# Design review: an antibody Fv against a bacterial GIY-YIG domain protein

A glutamine on a leucine-rich helix marks this site on a bacterial GIY-YIG domain-containing protein, and both chains of the starting Fv reach for it. All structures and outcomes here are computed predictions, unconfirmed by experiment.

Target: MNWSVYIILCSDDSLYTGITTDIARRFKQHAAQQGAKYFRGRQPMQLVYTEAEHSRRSASQRECAIKKLSRLQKLQLIASSRDCSPFIQN

Starting Fv: VH: QITLKESGPTLVKPTQTLTLTCTFSGFSLSKDFGLDSWIRQPPGKALEWLASIFFRDIKLYNPSLKSRLTVTKDTSKNQVVLTMTNMDPVDTATYYCARNRKGGIAYWGQGTLVTVSS VL: DIQMTQSPSSLSTSVGDRVTITCRASQDITDWLAWYQQKPGKAPKLLIYDATSLESGVASRFSGSGSGTDFTFTISSLQPEDVATYFCQQDGYDQITFGQGTKLEIK

The two are predicted to dock like this:
Amino acid sequence: MNWSVYIILCSDDSLYTGITTDIARRFKQHAAQQGAKYFRGRQPMQLVYTEAEHSRRSASQRECAIKKLSRLQKLQLIASSRDCSPFIQN
Amino acid sequence: QITLKESGPTLVKPTQTLTLTCTFSGFSLSKDFGLDSWIRQPPGKALEWLASIFFRDIKLYNPSLKSRLTVTKDTSKNQVVLTMTNMDPVDTATYYCARNRKGGIAYWGQGTLVTVSS
Amino acid sequence: DIQMTQSPSSLSTSVGDRVTITCRASQDITDWLAWYQQKPGKAPKLLIYDATSLESGVASRFSGSGSGTDFTFTISSLQPEDVATYFCQQDGYDQITFGQGTKLEIK
């Protein structure tokens, strides 16, 4: 129950969905191009969504579900989650 | 409490550009991952989504109107602004600004009627 | 473009009656559907989100059901203050689309 699902806003305004046990480390890996291939042509700019306390299986299932959402649906999901974003704390 | 208020002209001539401003009160746009929308309703007709803007500058437009629309967000003024070019009498409608939350559009302005006529 | 079709377009019934309004999407939208109430001269009010979830502060006589393409909105026992137009709305496929509305009146 230490897996998180996350969404990153990228330099090309795309939204990347992933899972990890350590969001800070994974973000740094993506920024250094040592993470997903998705970041070979774009930079991770901002963590905009998290869902903590998943198992690996439930995180993977949730990641798959989020990836099927339209861009507008992803933005709606992000907009409804204030407590998961470090940008909108306080 | 969160409130939204539309402001701008109520009468516009055909071919002119409409500019509407939505002013937010009760919170700061600079500290929120908000998805904000412009929606219009011609008298007696269905609501029609025009544009949305997320956070600072991520924009989505109704594809049938995209060439005529620009949406911007100015977090320093706590405002979202819609520009719609080449207005026509069929564009006569009540224009709403709104904020999406919880899988729906939870906050709406009071609306402003814009009449397009000679 | 995705189309939302509501049925019926208008409905006249009595206080205390059960009211059912349906909404059909032209494509599968899973549960990404909302229901709104709009009174004359007012902005819409969100009642139901995610097809079945009741918005905070909304009376429990309102409910929603369905998924995929077929959705139902129900008022379990009509009250006089429920006279309004009701709309469904989806936000899939990078567009927000509204149903044409159902005007609800009391006989």

Numbering is sequential along each chain. Binder residues carry VH or VL, and unlabeled residues belong to the target.

That glutamine, Gln76, initially hydrogen bonds with VH Asn100 and VL Asp91 and lies against VH Leu35 and VL Trp32. Nearby Leu72, Leu75 and Ile78 meet hydrophobic binder side chains, while VH extends to the strands bearing Leu9, Asp13, Gln46 and Val48.

## The CDR3 loops at Gln76

Step 1 combines VH N100H, VH G103N and VL D94Y. VH Asn100 bonds to Gln76, VH Gly103 grazes it, and VL Asp94 bonds to the backbone of Arg71 and Leu72. The variant underperforms badly in silico. It cannot be placed reliably on the target, so contacts offer no explanation.

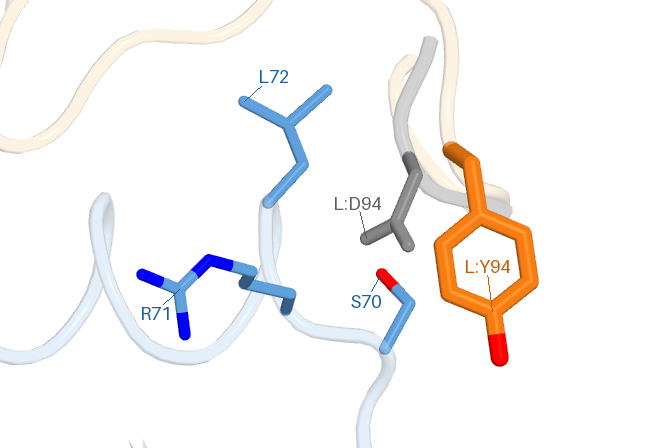
VL D94Y beside Ser70, Arg71 and Leu72, with the old side chain gray, the new one orange and target residues blue. Throughout, dashed lines are the polar contacts of just the one model drawn; the text goes by what most predictions agree on, which may be fewer bonds.

Step 2 makes VL D91S alone, replacing an aspartate bonded to Gln76. The mutation is computed to be favorable and enters the working design. Serine keeps that bond and the VL Gly92 backbone gains one to Gln73, although VL Asp94 lets go of Arg71 and Leu72. A smaller, uncharged residue probably sits more easily against this neutral part of the helix.

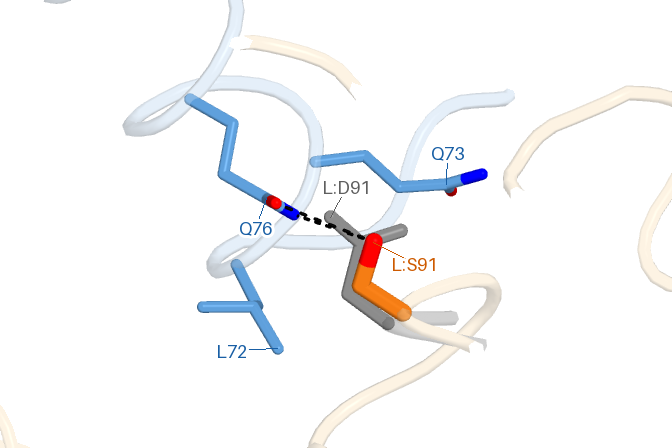
VL D91S with Leu72, Gln73 and Gln76.

## The strands and the helix face

Step 3 pairs VH F33R with VL W32F. VH Phe33 rests on Gln46 and Val48, and VL Trp32 spans Leu69, Gln73 and Gln76. The pair is computed to be strongly unfavorable. Arginine bonds to the backbone of Val48 and Ser81, but the smaller VL ring misses Gln76, which may account for part of the loss.

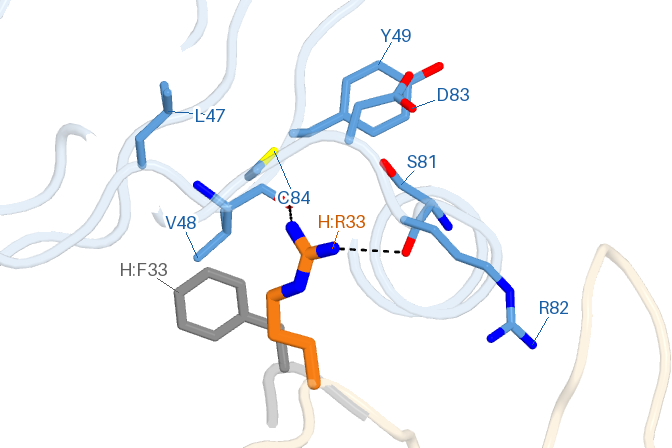
VH F33R near Val48, Ser81 and Cys84.

Step 4 tries VH F55N and VH G103H, where phenylalanine covers Leu9 and glycine brushes Gln76. It underperforms the working design in silico. Histidine reaches Gln76 and bonds to Ser80, while asparagine nearly leaves Leu9 and VH Asp57 approaches Asp13. Lost hydrophobic cover and charge repulsion may outweigh the new bond.

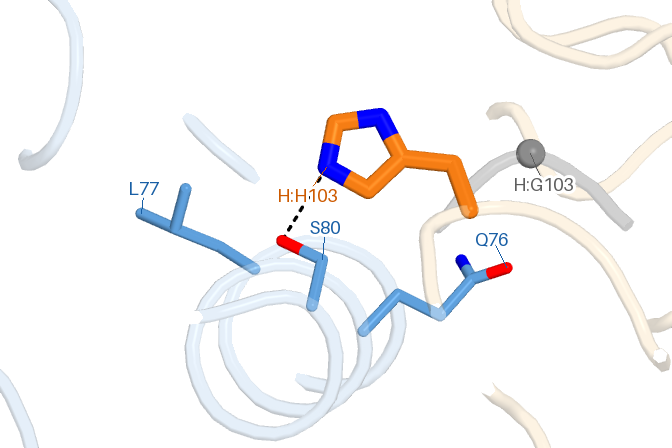
VH G103H with Gln76, Leu77 and Ser80.

Step 5 introduces VH I58Q, VH K102H and VL Q95M. VH Ile58 lies against Asp13, VH Lys102 skims Gln76 and Ser80, and VL Gln95 just reaches Leu72. The set is computed to be highly unfavorable. No dependable arrangement of the complex emerges, leaving the cause open.

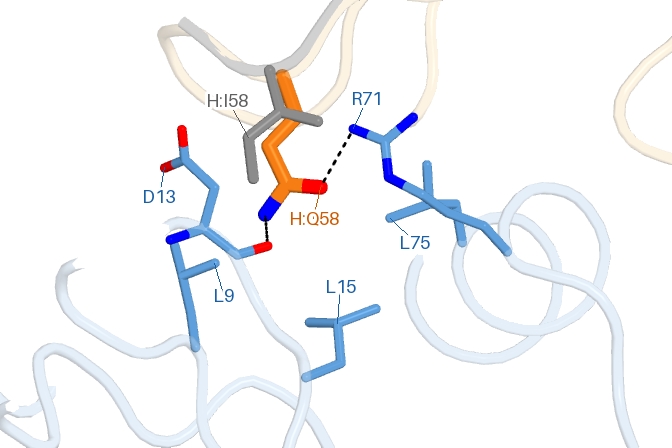
VH I58Q among Leu9, Asp13, Arg71 and Leu75.

Step 6 joins VH F33K, VH R101H and VL W32F. The old aromatics touch Gln46 and Val48 from VH and Leu69, Gln73 and Gln76 from VL, while VH Arg101 has no lasting contact. In silico, the variant underperforms. Lysine bonds to Ser81 and the backbone of Val48 and Arg82, and histidine grazes Ser80. The VL ring again loses Gln76, a plausible cost.

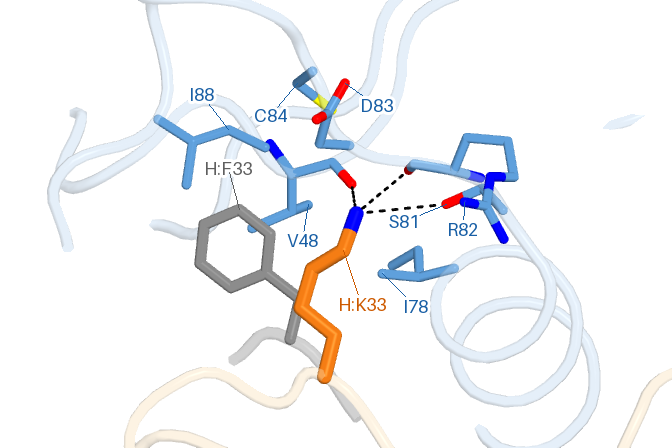
VH F33K near Val48, Ser81 and Arg82.

Step 7 makes VH G104L, at a glycine with no stable target contact, and VL W32L, at the tryptophan across Leu69, Gln73 and Gln76. It underperforms by a wide margin in silico. VH Leu104 finds no partner and VL Leu32 retains only Gln73, suggesting that leucine cannot replace the broad indole surface.

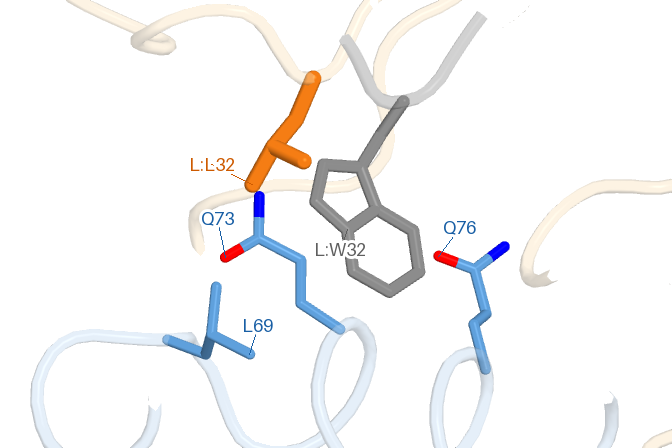
VL W32L with Leu69, Gln73 and Gln76.

Step 8 combines VH F54L, VH R101K and VL I96G. VH Phe54 sits on Leu75 and Ile78, VH Arg101 lacks a steady partner, and VL Ile96 lightly meets Leu72. The result is computed to be very unfavorable. The modelled placement is too uncertain to read, though thinner hydrophobic packing is one possible cause.

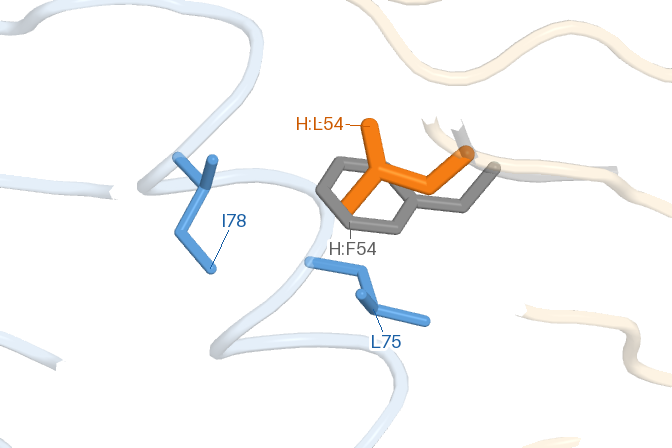
VH F54L beside Leu75 and Ile78.

## CDR-H1 and the VL loops

Step 9 brings together VH F33K, VL Y93D and VL Q95T. VH Phe33 contacts Gln46 and Val48, the VL Tyr93 backbone bonds to Ser70, and VL Gln95 brushes Leu72. The variant outperforms in silico, and all three mutations join the working design.

Lysine bonds to Ser81 and the Val48 backbone, while both VL positions keep their contacts. Elsewhere, VH Phe55 gains Gln46, VH Arg56 gains Leu9, and the VL Ser91 backbone bonds to Gln73. The lysine amine plausibly suits the oxygen atoms around it, but no single mutation can take the credit.

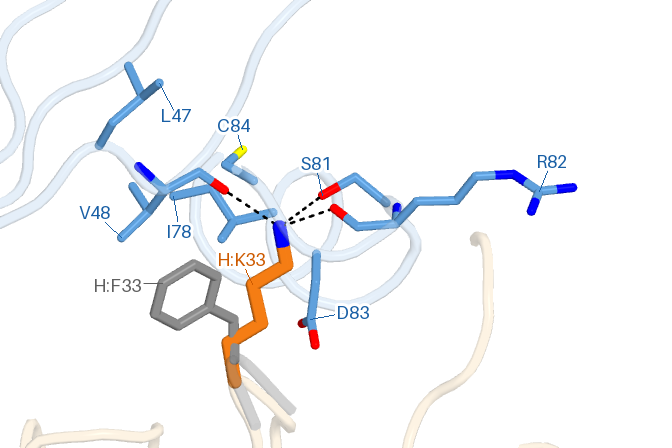
VH F33K with Val48, Ile78 and Ser81.

Step 10 applies VH K33I, VL W32N and VL G92S. VH Lys33 bonds to Val48 and Ser81, VL Trp32 covers Leu69, Gln73 and Gln76, and the VL Gly92 backbone bonds to Gln73. Together they are computed to be strongly unfavorable. Isoleucine merely touches Val48, asparagine holds only Gln73, and the VL Ser92 backbone turns to Ser70. Losing both the amine and the indole is the likely cost.

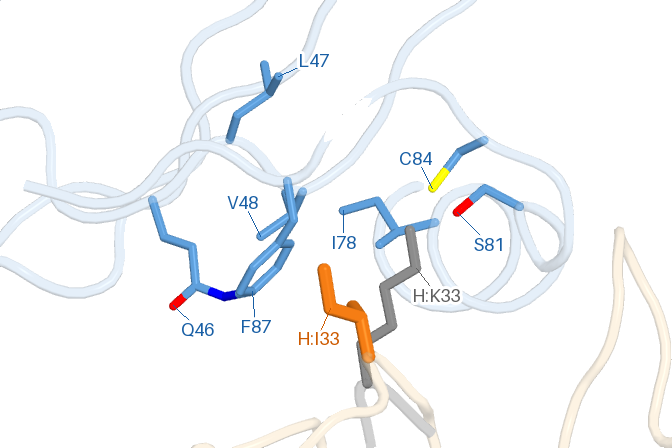
VH K33I near Gln46, Val48 and Ser81.

Step 11 isolates VL W32F, at the ring lying over Leu69, Gln73 and Gln76. It underperforms in silico. Phenylalanine keeps Leu69 and Gln73 but loses Gln76, and VH Lys33 drops its bond to Val48. Tryptophan's reach appears to matter beyond aromatic character alone, so this mutation probably also weighs on steps 3 and 6.

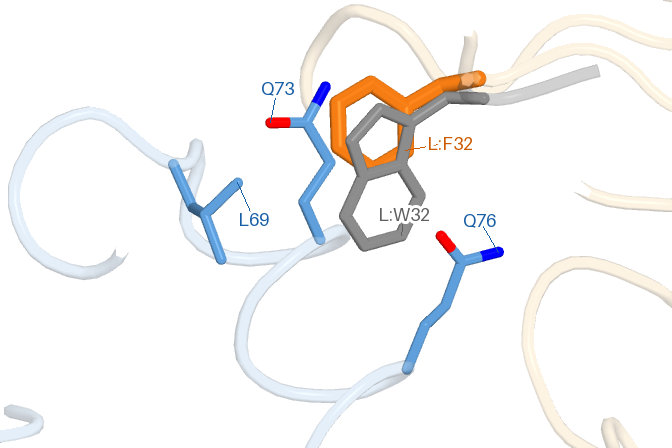
VL W32F against Leu69, Gln73 and Gln76.

Step 12 couples VH G34K with the reversion VL D93Y. The glycine grazes Ala79, and the aspartate's backbone bonds to Ser70. The pair underperforms heavily in silico. Lysine bonds to the Ala79 backbone and tyrosine keeps the Ser70 bond, but VH Leu35 loses Gln76 and VL Asp94 loses Ser70. Either larger side chain may be unsettling its neighbor.

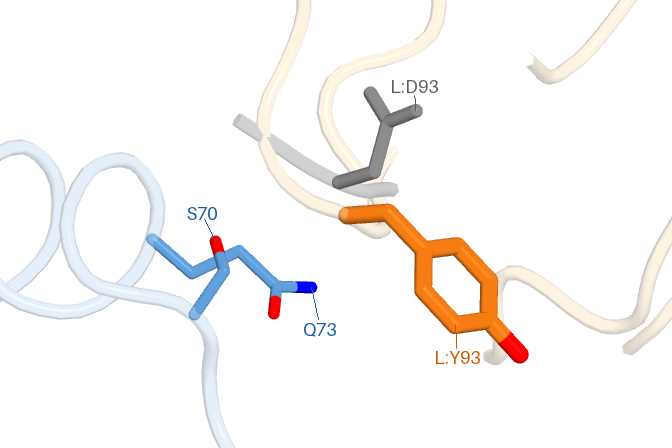
VL D93Y beside Ser70 and Gln73.

Step 13 tests VH G34Q, at the glycine skimming Ala79, with VL D94N, at an aspartate bonded to Ser70 and the backbone of Arg71 and Leu72. The pair is computed to be roughly neutral and is not kept. Glutamine makes no lasting contact, and asparagine preserves the backbone bonds while losing Ser70. Accepting those bonds may matter more here than carrying a charge.

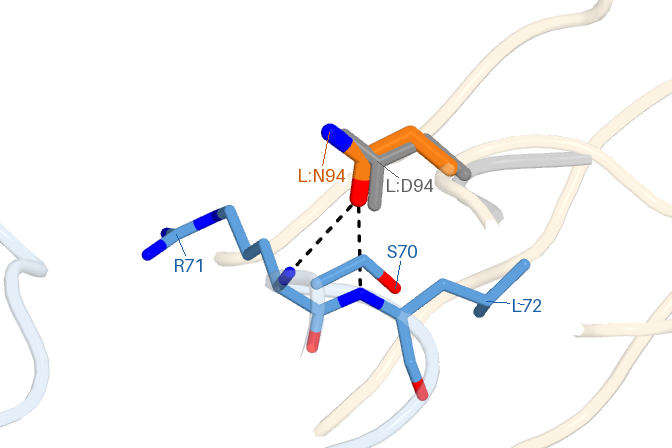
VL D94N with Ser70, Arg71 and Leu72.

Step 14 makes VH K33D and VL W32I, replacing the lysine bonded to Val48 and Ser81 and the tryptophan over Leu69, Gln73 and Gln76. It underperforms severely in silico. Aspartate only brushes Arg82, and isoleucine keeps just Gln73. A carboxylate cannot donate hydrogen bonds to carbonyls, which probably compounds the loss of the indole.

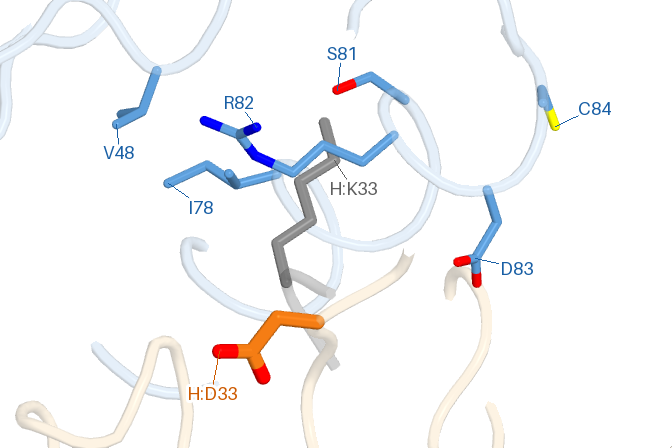
VH K33D near Val48, Ser81 and Arg82.

## CDR-H2 over Leu9 and Asp13

Step 15 introduces VH F55Y, VH I58Y and VH G103L. The phenylalanine contacts Leu9 and Gln46, the isoleucine meets Asp13, and the glycine grazes Gln76. The set is computed to be unfavorable. The tyrosines add bonds to Gln46 and Asp13, and leucine settles on Gln76 and Ser80, but VH Arg56 leaves Leu9 and VH Lys102 leaves Ser80. The added bulk may displace useful neighbors.

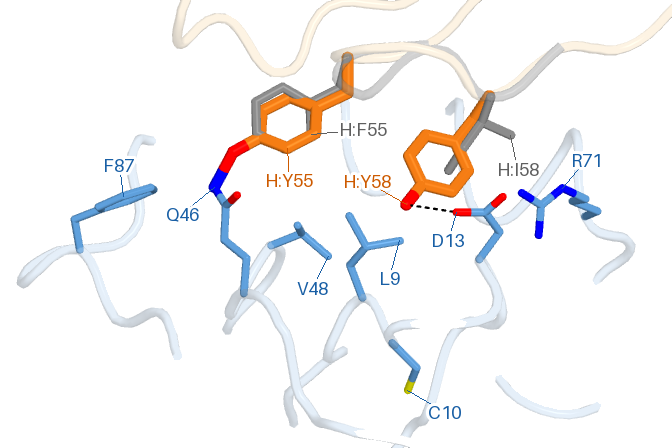
VH I58Y and VH F55Y around Leu9, Asp13 and Gln46.

Step 16 pairs VH F55I with VL S91A. The phenylalanine lies on Leu9 and Gln46, and the serine bonds to Gln76 and, through its backbone, Gln73. The pair outperforms in silico and is carried forward.

Isoleucine keeps Leu9, and alanine keeps only the backbone bond. VH Arg56 now forms a salt bridge with Asp13 and bonds to the Ser11 backbone, while VH Trp49 meets Leu72. The smaller side chains may make room for these contacts, though their contributions are not separated. The serine's bond to Gln76 appears dispensable.

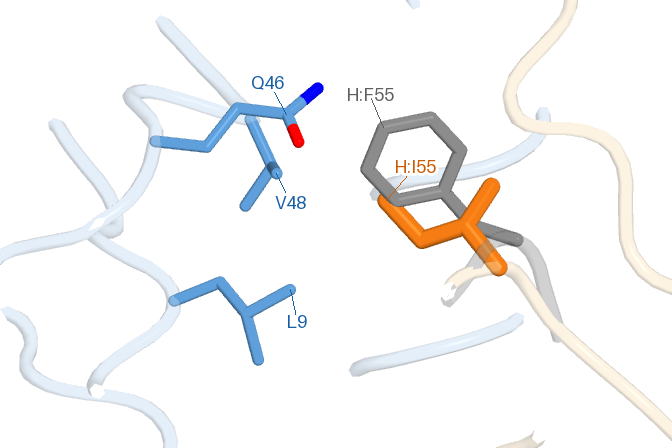
VH F55I with Leu9, Gln46 and Val48.

## The whole interface

The design from step 16 is the best overall and far outperforms the start in silico, with a confidently predicted interface. Its net mutations are VH F33K, VH F55I, VL D91A, VL Y93D and VL Q95T.

Final Fv: VH: QITLKESGPTLVKPTQTLTLTCTFSGFSLSKDKGLDSWIRQPPGKALEWLASIFIRDIKLYNPSLKSRLTVTKDTSKNQVVLTMTNMDPVDTATYYCARNRKGGIAYWGQGTLVTVSS VL: DIQMTQSPSSLSTSVGDRVTITCRASQDITDWLAWYQQKPGKAPKLLIYDATSLESGVASRFSGSGSGTDFTFTISSLQPEDVATYFCQQAGDDTITFGQGTKLEIK

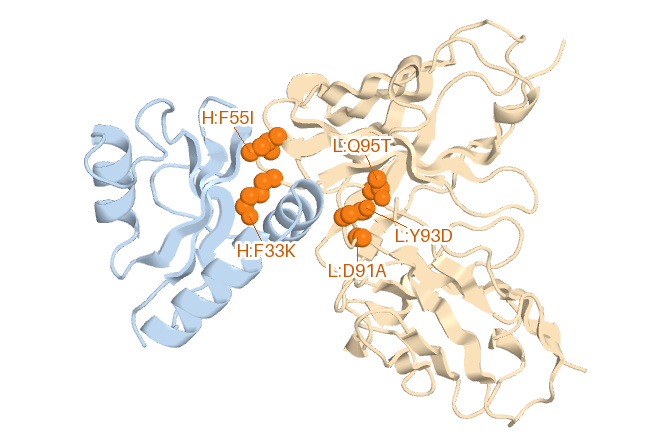
The final complex, with the target pale blue, the binder pale orange and side chains that differ from the start as orange spheres.

On the helix, the predictions favor tryptophan at VL 32 across Leu69, Gln73 and Gln76, and a small, uncharged residue at VL 91. These preferences have the firmest support, since each position has a single-mutation comparison. VH Leu35, VH Trp49, VH Phe54, VH Leu60 and VL Ile96 supply hydrophobic cover for Leu72, Leu75 and Ile78. An acceptor such as aspartate or asparagine at VL 94 suits the backbone of Arg71 and Leu72.

Toward the strands, combined mutations point to lysine at VH 33, donating to the backbone of Val48, Ile78 and Ser81. They also favor a compact hydrophobic residue at VH 55 on Leu9, with VH Arg56 free to reach Asp13.

The predictions argue against shrinking VL Trp32. More tentatively, because these changes come only in combinations, they disfavor isoleucine or aspartate at VH 33, enlarging VH Gly103, and trimming the hydrophobic cover. Extra hydrogen bonds alone are a poor guide, as several variants gain them and still underperform in silico.